The target is a DUF1330 domain-containing protein from Dietzia.

Target sequence: MTVRLCVLLWPYPGREGALLRYENRVLPLIAEHGGTVCSRDQVLRESDADPSEVQRIDFPDARALDAFMSDPRRIRLEHEREASIARTDVLRLA

Starting nanobody, numbered sequentially along its chain: QLQLVESGGGLVQAGGSMRLSCAASGTLIIRSMGWHRQAPGKQRELVARIGDGDTYYDDSVKGRFTISRDNTKNTVYLQMNSLKVEDTAVYYCAAPVYLDGNGLSWRRYWGQGTQVTVSS

In silico complex, binder last:
């Protein structure tokens, strides 16, 4: 069963560039697990209540998503995520 | 609900040591915890992080600071040795609270901060 995700990302104030750098390093790992980054869009923010980035990501199944989440390369980047991103919301799409 | 309470800050001479504590309230599962600091006129920065089987230190503190966890007390510590004037900052602990069982959606919760002042 395909896993279809909509990912919303909020950086800390002043850390918008750090968020982009982190995402540039982590997103390529998705393809190595058979996933696809379908789109990646910067948000024209009106306030800090808005996310700065929206991503559409597909995985072929839940096992592929779990493998990506457990990838040691992704885990080694967690400190970059913690330094730059305040909040992540993920919606599962039909 | 997650509440994070920092303690242990204060005034210390350069070259001295200090230990900060961050206690998490309730029955909350803490998968990871980070210490951040904000010096006057600077952006808040990650100093150290402890997660599931991994630790991280910023290059400016590596070798001088040690992060550790006491799972029985749901408490994380930051041992700061060989303190320098540039370590002066408000230190905050922060932890993600996961909104789903798979760790996909999360929000970071913050303590109120504790002042660390290193005098020359």
């Amino acid at each position: 069963m395909t896993v279809r995700l909509c990912v919303l990302l909020w950086p800390y104030p002043g850390r918008e560039g750090a968020l982009l750098r982190y995402e540039n390093r982590v997103l390529p790992l998705i393809a190595e697990h058979g996933g696809t980054v379908c789109s990646r869009d910067q948000v024209l923010r009106e306030s800090d209540a808005d996310p700065s980035e929206v991503q559409r990501i597909d995985f072929p199944d839940a096992r592929a998503l779990d493998a990506f989440m457990s990838d040691p390369r992704r885990i080694r980047l967690e400190h970059e995520r913690e330094a730059s991103i305040a909040r992540t919301d993920v919606l599962r799409l039909a | 609900q997650l509440q994070l309470v920092e303690s242990g800050g204060g005034l210390v001479q350069a070259g001295g040591s200090m230990r900060l504590s961050c206690a998490a309230s309730g029955t909350l599962i803490i998968r990871s915890m980070g210490w951040h600091r904000q010096a006057p006129g600077k952006q808040r920065e990650l100093v150290a992080r402890i997660g599931d089987g991994d630790t991280y230190y910023d290059d400016s503190v590596k070798g001088r600071f040690t992060i550790s966890r006491d799972n029985t007390k749901n408490t994380v510590y930051l041992q700061m040795n060989s303190l320098k004037v540039e370590d002066t900052a408000v230190y905050y602990c922060a932890a993600p609270v996961y909104l789903d069982g798979n760790g996909l959606s999360w929000r970071r919760y913050w303590g109120q901060g504790t002042q660390v002042t290193v005098s020359s």

All structures and changes in binding described here come from computation, not measurement.

What does p.Pro96Leu do to the binder's CDR3 loop, where the proline has no lasting contact with the target? Predicted binding is weaker, so the starting design remains the incumbent, the best so far. No reliable bound structure emerges, but proline's rigid ring may help shape the loop.

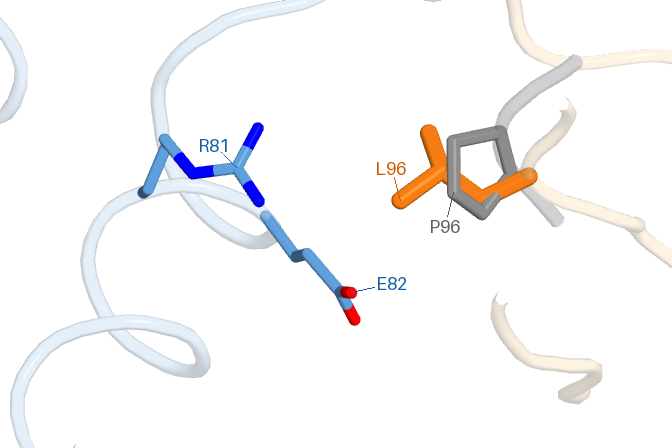
The site of p.Pro96Leu with target Arg81 and Glu82; close-ups show the old side chain in gray, the new in orange and target residues in blue. Dashes in these pictures mark polar contacts in a single prediction; the text follows the consensus of the predictions, so the two can differ.

How does p.Gly53Asp/p.Tyr98Pro fare, changing a CDR2 glycine without a regular partner and a CDR3 tyrosine that grazes target Arg81? This candidate is predicted to bind more tightly and becomes the incumbent. Neither new residue holds a target contact, while binder Leu104 and Arg107 lose their packing against target Met69 and Arg87, respectively. The contacts do not explain the gain.

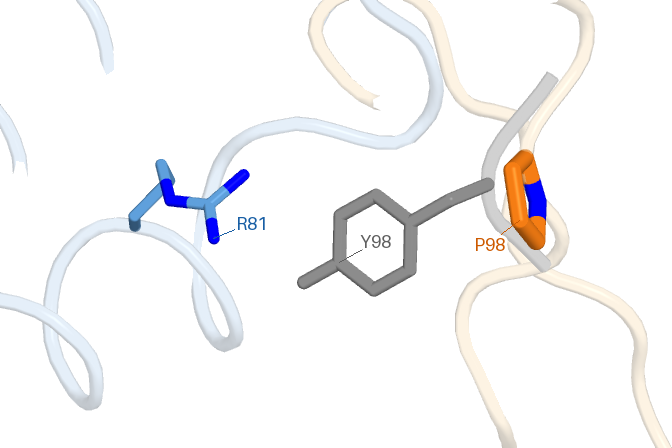
The p.Tyr98Pro mutation with target Arg81.

What happens when two arginines become lysines in p.Arg49Lys/p.Arg108Lys? In CDR2, Arg49 forms salt bridges with target Glu78 and Glu82. In CDR3, Arg108 pairs with that same Glu82 and hydrogen-bonds to target Tyr12 and, backbone to backbone, Ala86. Predicted affinity is far lower, and the candidate cannot be placed with confidence. Lysine keeps the charge, so arginine's reach or flat tip may matter at one or both sites.

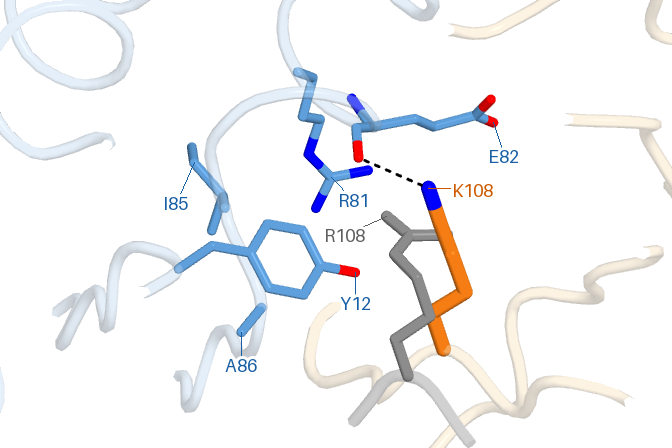
The p.Arg108Lys mutation among target Tyr12, Arg81, Glu82, Ile85 and Ala86.

What about p.Ser105Val/p.Arg107Met in CDR3? The serine rests against target Asp89 and hydrogen-bonds to the backbone of Val90, while the arginine brushes target Ala86 and Arg87. The pair is predicted to be very damaging. Its contacts are uncertain, and although losing serine's hydroxyl could matter, neither mutation is tested alone.

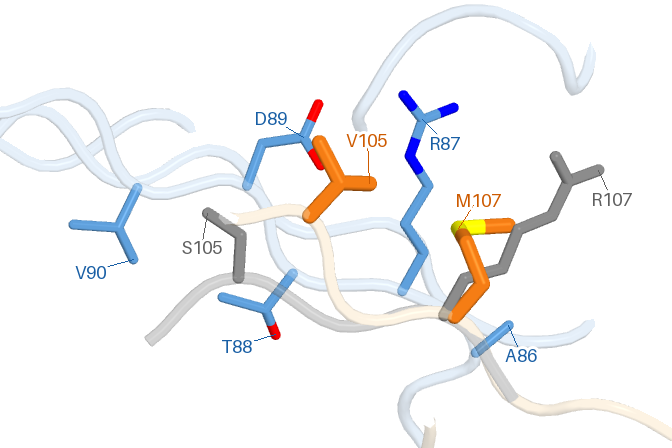
The p.Ser105Val/p.Arg107Met candidate laid onto the incumbent's pose, with target Ala86 through Val90.

How do two aromatic rings, p.Asn102Trp/p.Arg108Tyr, affect CDR3? The asparagine only skims target Arg92, whereas the arginine engages target Tyr12, Glu82 and Ala86. The candidate is predicted to bind much more weakly. There is no dependable structure to inspect, but either ring may be too bulky for its site.

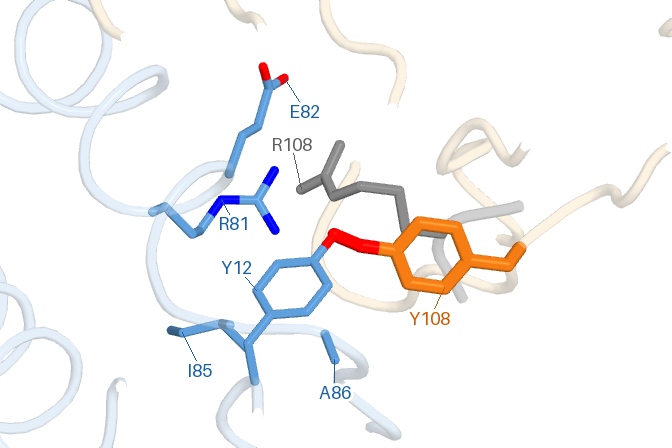
The p.Arg108Tyr mutation with target Tyr12, Glu82, Ala86 and their neighbours.

What follows from p.Tyr56Ala/p.Trp106Glu? The CDR2 tyrosine lies against target His79. The CDR3 tryptophan nestles among target Arg81, Ile85, Ala86 and Thr88, sharing a backbone hydrogen bond with the last. Predicted binding is far weaker, with no clear bound arrangement. Both mutations remove broad packing surfaces, and either loss could be responsible.

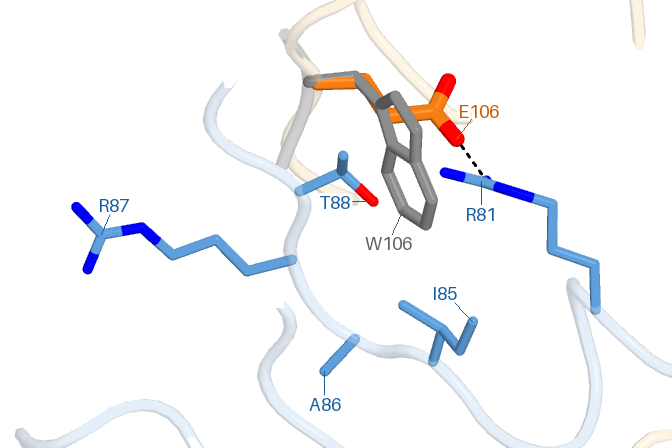
The p.Trp106Glu mutation with target Arg81 and Ile85 through Thr88.

What is the effect of p.Gly34Arg/p.Leu104Ile? The CDR1 glycine lightly touches target Glu82, and the CDR3 leucine leans on target Val90. Predicted affinity is much lower, and the new contacts cannot be assigned. Arginine may lack room where glycine sat, or isoleucine's branch near the backbone may disturb the packing.

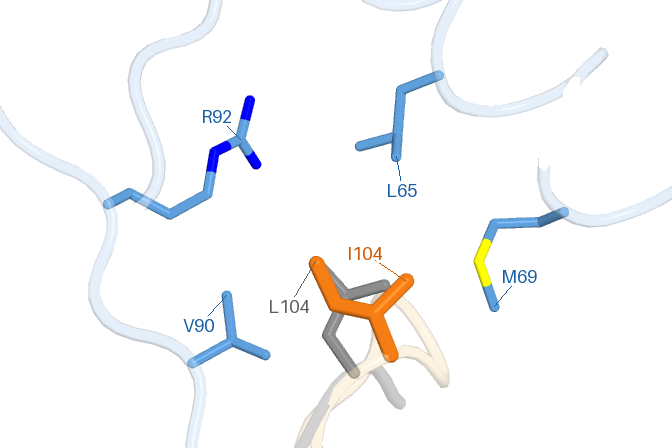
The p.Leu104Ile mutation with target Leu65, Met69, Val90 and Arg92.

How does p.Pro96Leu behave now that the incumbent carries Asp53 and Pro98? Binder Pro96 still has no persistent target partner. This time the mutation is predicted to be severely damaging, again without a trustworthy complex. Losses in both backgrounds suggest that this proline supports the loop's shape.

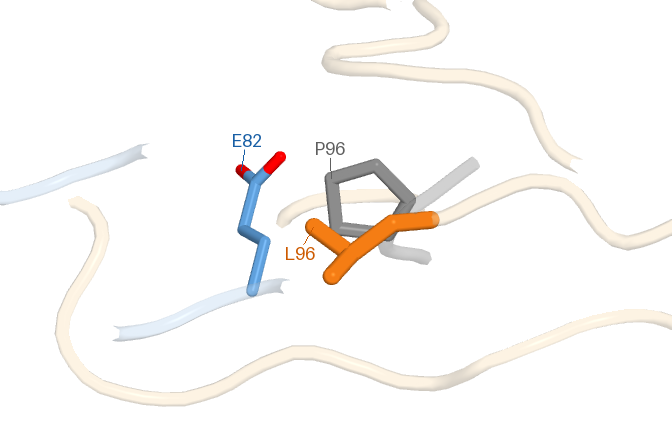
The p.Pro96Leu mutation with target Glu82.

What does p.Arg49Lys do alone, at the arginine that bridges target Glu78 and Glu82? Predicted binding is much weaker, and the binder's placement is unresolved. Positive charge appears insufficient here, perhaps because arginine's broad guanidinium group can span two carboxylates more readily than lysine's single amine. This mutation could by itself account for the earlier double-lysine result.

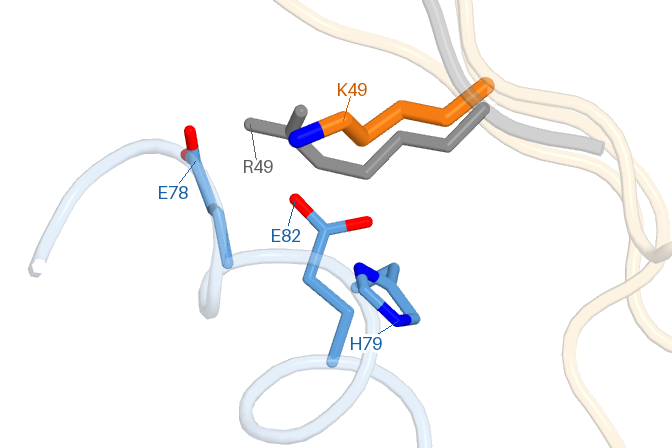
The p.Arg49Lys mutation with target Glu78, His79 and Glu82.

Where does p.Ser105Leu/p.Arg108Lys lead, replacing the serine bonded to target Val90 and the arginine paired with target Glu82? The candidate is predicted to bind far more weakly and has no convincing bound structure. Leucine cannot supply serine's side-chain hydrogen bond, so the loss cannot simply be assigned to the lysine.

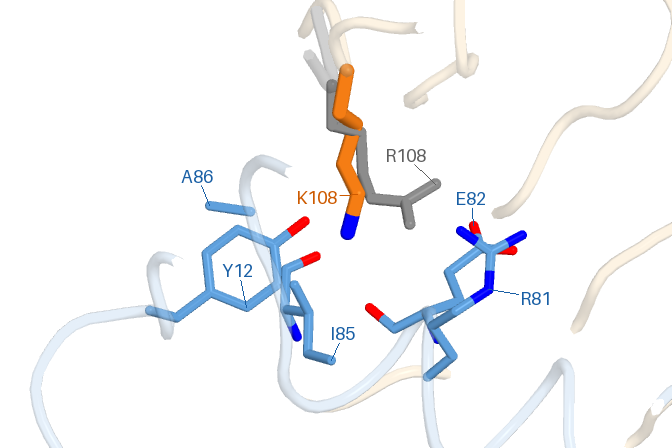
The p.Arg108Lys mutation laid onto the incumbent's pose, with target Tyr12, Arg81, Glu82, Ile85 and Ala86.

What if the hydroxyl is kept, as in p.Leu99His/p.Ser105Thr? The CDR3 leucine has only glancing contact with target Arg87 and Asp89, and the serine meets target Asp89 and Val90. Predicted affinity is far lower, leaving the geometry in doubt. Threonine's extra methyl may crowd a site suited to serine, though the histidine could equally be at fault.

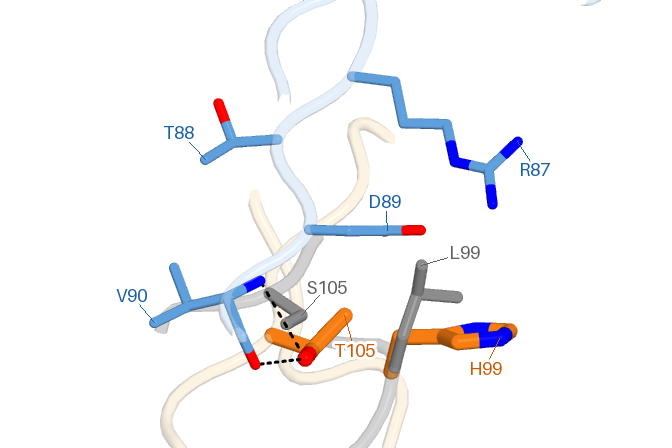
The p.Leu99His/p.Ser105Thr mutations with target Arg87 through Val90.

How does p.Tyr56Leu alone compare with the incumbent, whose tyrosine rests on target His79? It is predicted to be highly damaging. No reliable contacts can be read for leucine, but the result suggests that the histidine is better served by a flat aromatic partner than by a branched aliphatic one.

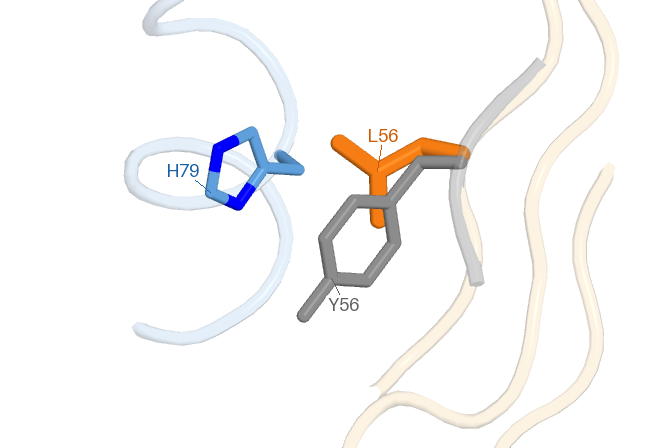
The p.Tyr56Leu candidate laid onto the incumbent's pose, with target His79.

What comes of p.Gly34Lys/p.Tyr56Leu, altering the glycine near target Glu82 along with the tyrosine on target His79? Predicted binding is far weaker than the incumbent's, and no well-defined complex results. The leucine alone already causes a large predicted loss, so this shows only that a lysine near the glutamate does not rescue it.

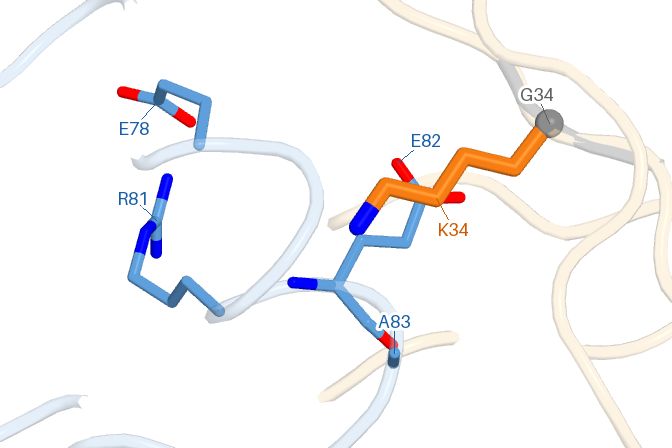
The p.Gly34Lys mutation laid onto the incumbent's pose, with target Glu78, Arg81, Glu82 and Ala83.

How does the binder respond to p.Ser105Lys/p.Trp106Leu? The original neighbours hydrogen-bond to a target strand at Val90 and Thr88, and the tryptophan also covers target Arg81, Ile85 and Ala86. Predicted affinity is much lower, with the bound position unsettled. Likely causes are the long lysine replacing a small hydroxyl-bearing residue, the smaller surface of leucine, or both.

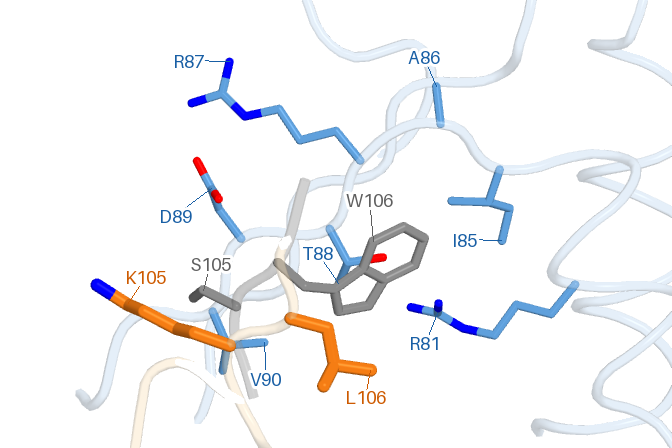
The p.Ser105Lys/p.Trp106Leu mutations with target Arg81 and Ile85 through Val90.

What do the charge changes of p.Leu99Lys/p.Arg107Glu bring? The leucine just reaches target Arg87 and Asp89, and the arginine makes marginal contact with target Ala86 and Arg87. Predicted binding is far stronger, and both mutations join the incumbent. Binder Lys99 forms a salt bridge with target Asp89, although it also lies near the positive Arg87, against which binder Glu107 now packs. Better charge matching along this strand probably helps, but each mutation's share is unknown.

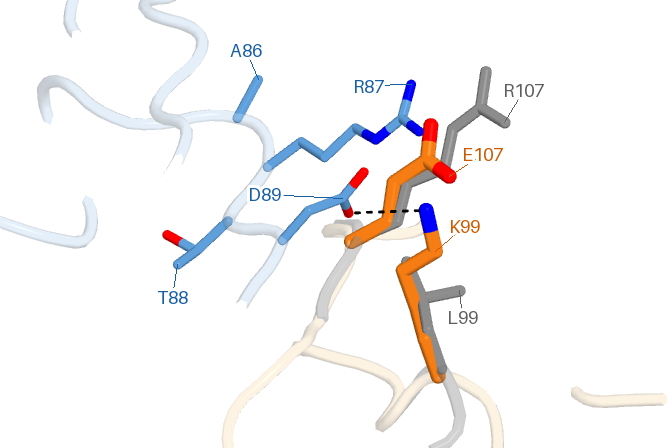
The p.Leu99Lys/p.Arg107Glu mutations with target Ala86 through Asp89.

What happens when p.Arg108Met removes a charge? In the incumbent, this arginine bonds with target Tyr12, Glu82 and Ala86 and sits close to the target's positive Arg81. The mutation is predicted to be advantageous and is carried forward. Methionine fits against target Tyr12, Glu82 and Ala86, keeping the backbone bond to Ala86.

Nearby, target Glu82 trades hydrogen bonds with binder Gly34 and His36 for one with Ser32, and gains packing from binder Pro96. Binder Trp110 gains a hydrogen bond to target Tyr12, while binder Gln43 loses one to target Pro13. A flexible, neutral chain plausibly fills the site without repelling Arg81. The earlier lysine kept the charge and tyrosine added a rigid ring, though neither was tested alone.

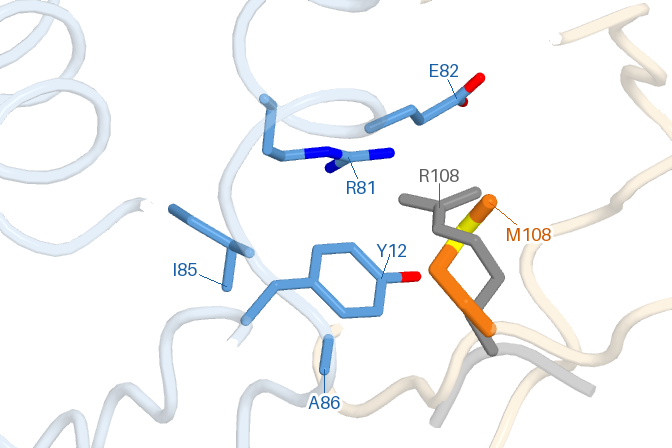
The p.Arg108Met mutation among target Tyr12, Arg81, Glu82, Ile85 and Ala86.

What results from trimming two side chains with p.Ser32Gly/p.Glu107Asp? The CDR1 serine hydrogen-bonds to target Glu82, and the CDR3 glutamate lies along target Arg87. This candidate is predicted to bind more weakly, so the incumbent stays. Binder Asp107 makes a salt bridge with Arg87, but the glycine has no stable target contact. The lost hydrogen bond or added flexibility may outweigh the new ion pair.

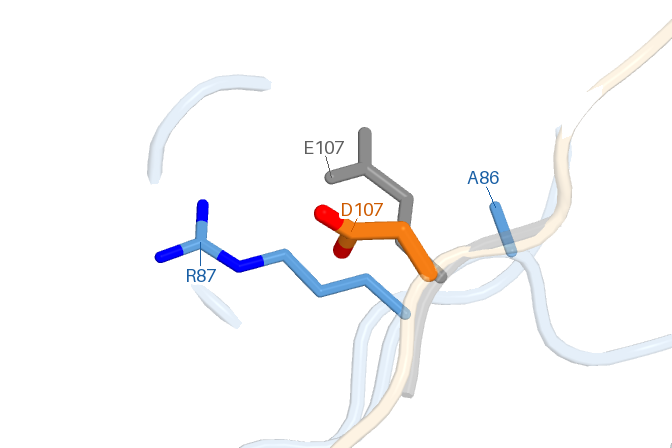
The p.Glu107Asp mutation with target Ala86 and Arg87.

The best design overall carries p.Gly53Asp/p.Tyr98Pro/p.Leu99Lys/p.Arg107Glu/p.Arg108Met. It is predicted to bind far more tightly than the starting nanobody, and its interface is modelled with confidence.

Final sequence: QLQLVESGGGLVQAGGSMRLSCAASGTLIIRSMGWHRQAPGKQRELVARIGDDDTYYDDSVKGRFTISRDNTKNTVYLQMNSLKVEDTAVYYCAAPVPKDGNGLSWEMYWGQGTQVTVSS

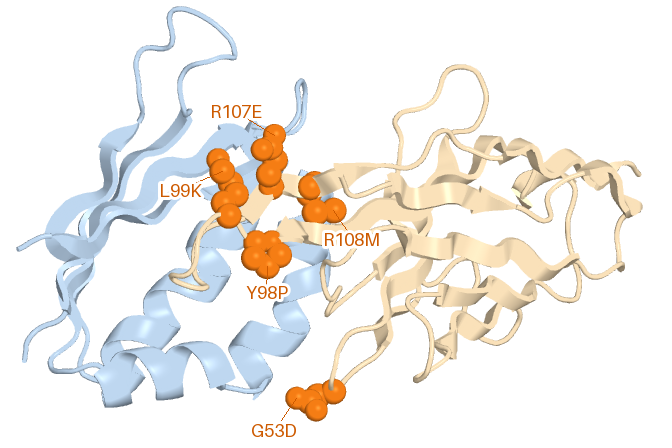
The whole final complex, with the target pale blue, the binder pale orange and side chains that differ from the start as orange spheres.

Against this target, the predictions favor a CDR3 that follows the strand from target Ala86 to Val90 and hydrogen-bonds to its backbone. On the binder, that means hydrophobic Leu104, small polar Ser105 and broad aromatic Trp106, although these were only changed alongside other positions. They also favor positive Lys99 facing target Asp89 together with negative Glu107 facing target Arg87, and neutral, flexible Met108 beside target Tyr12.

Along the target helix bearing Glu78, His79 and Glu82, the predictions favor binder Arg49 for its salt bridges, Tyr56 for its ring, Pro96 probably for loop shape, and possibly Ser32 for its hydrogen bond. They argue against lysine at binder position 49 and leucine at 56 or 96, and less directly against long side chains at 34, larger ones at 105 and smaller ones at 106. Charge is best judged against all its neighbours, since an extra salt bridge does not guarantee higher predicted affinity.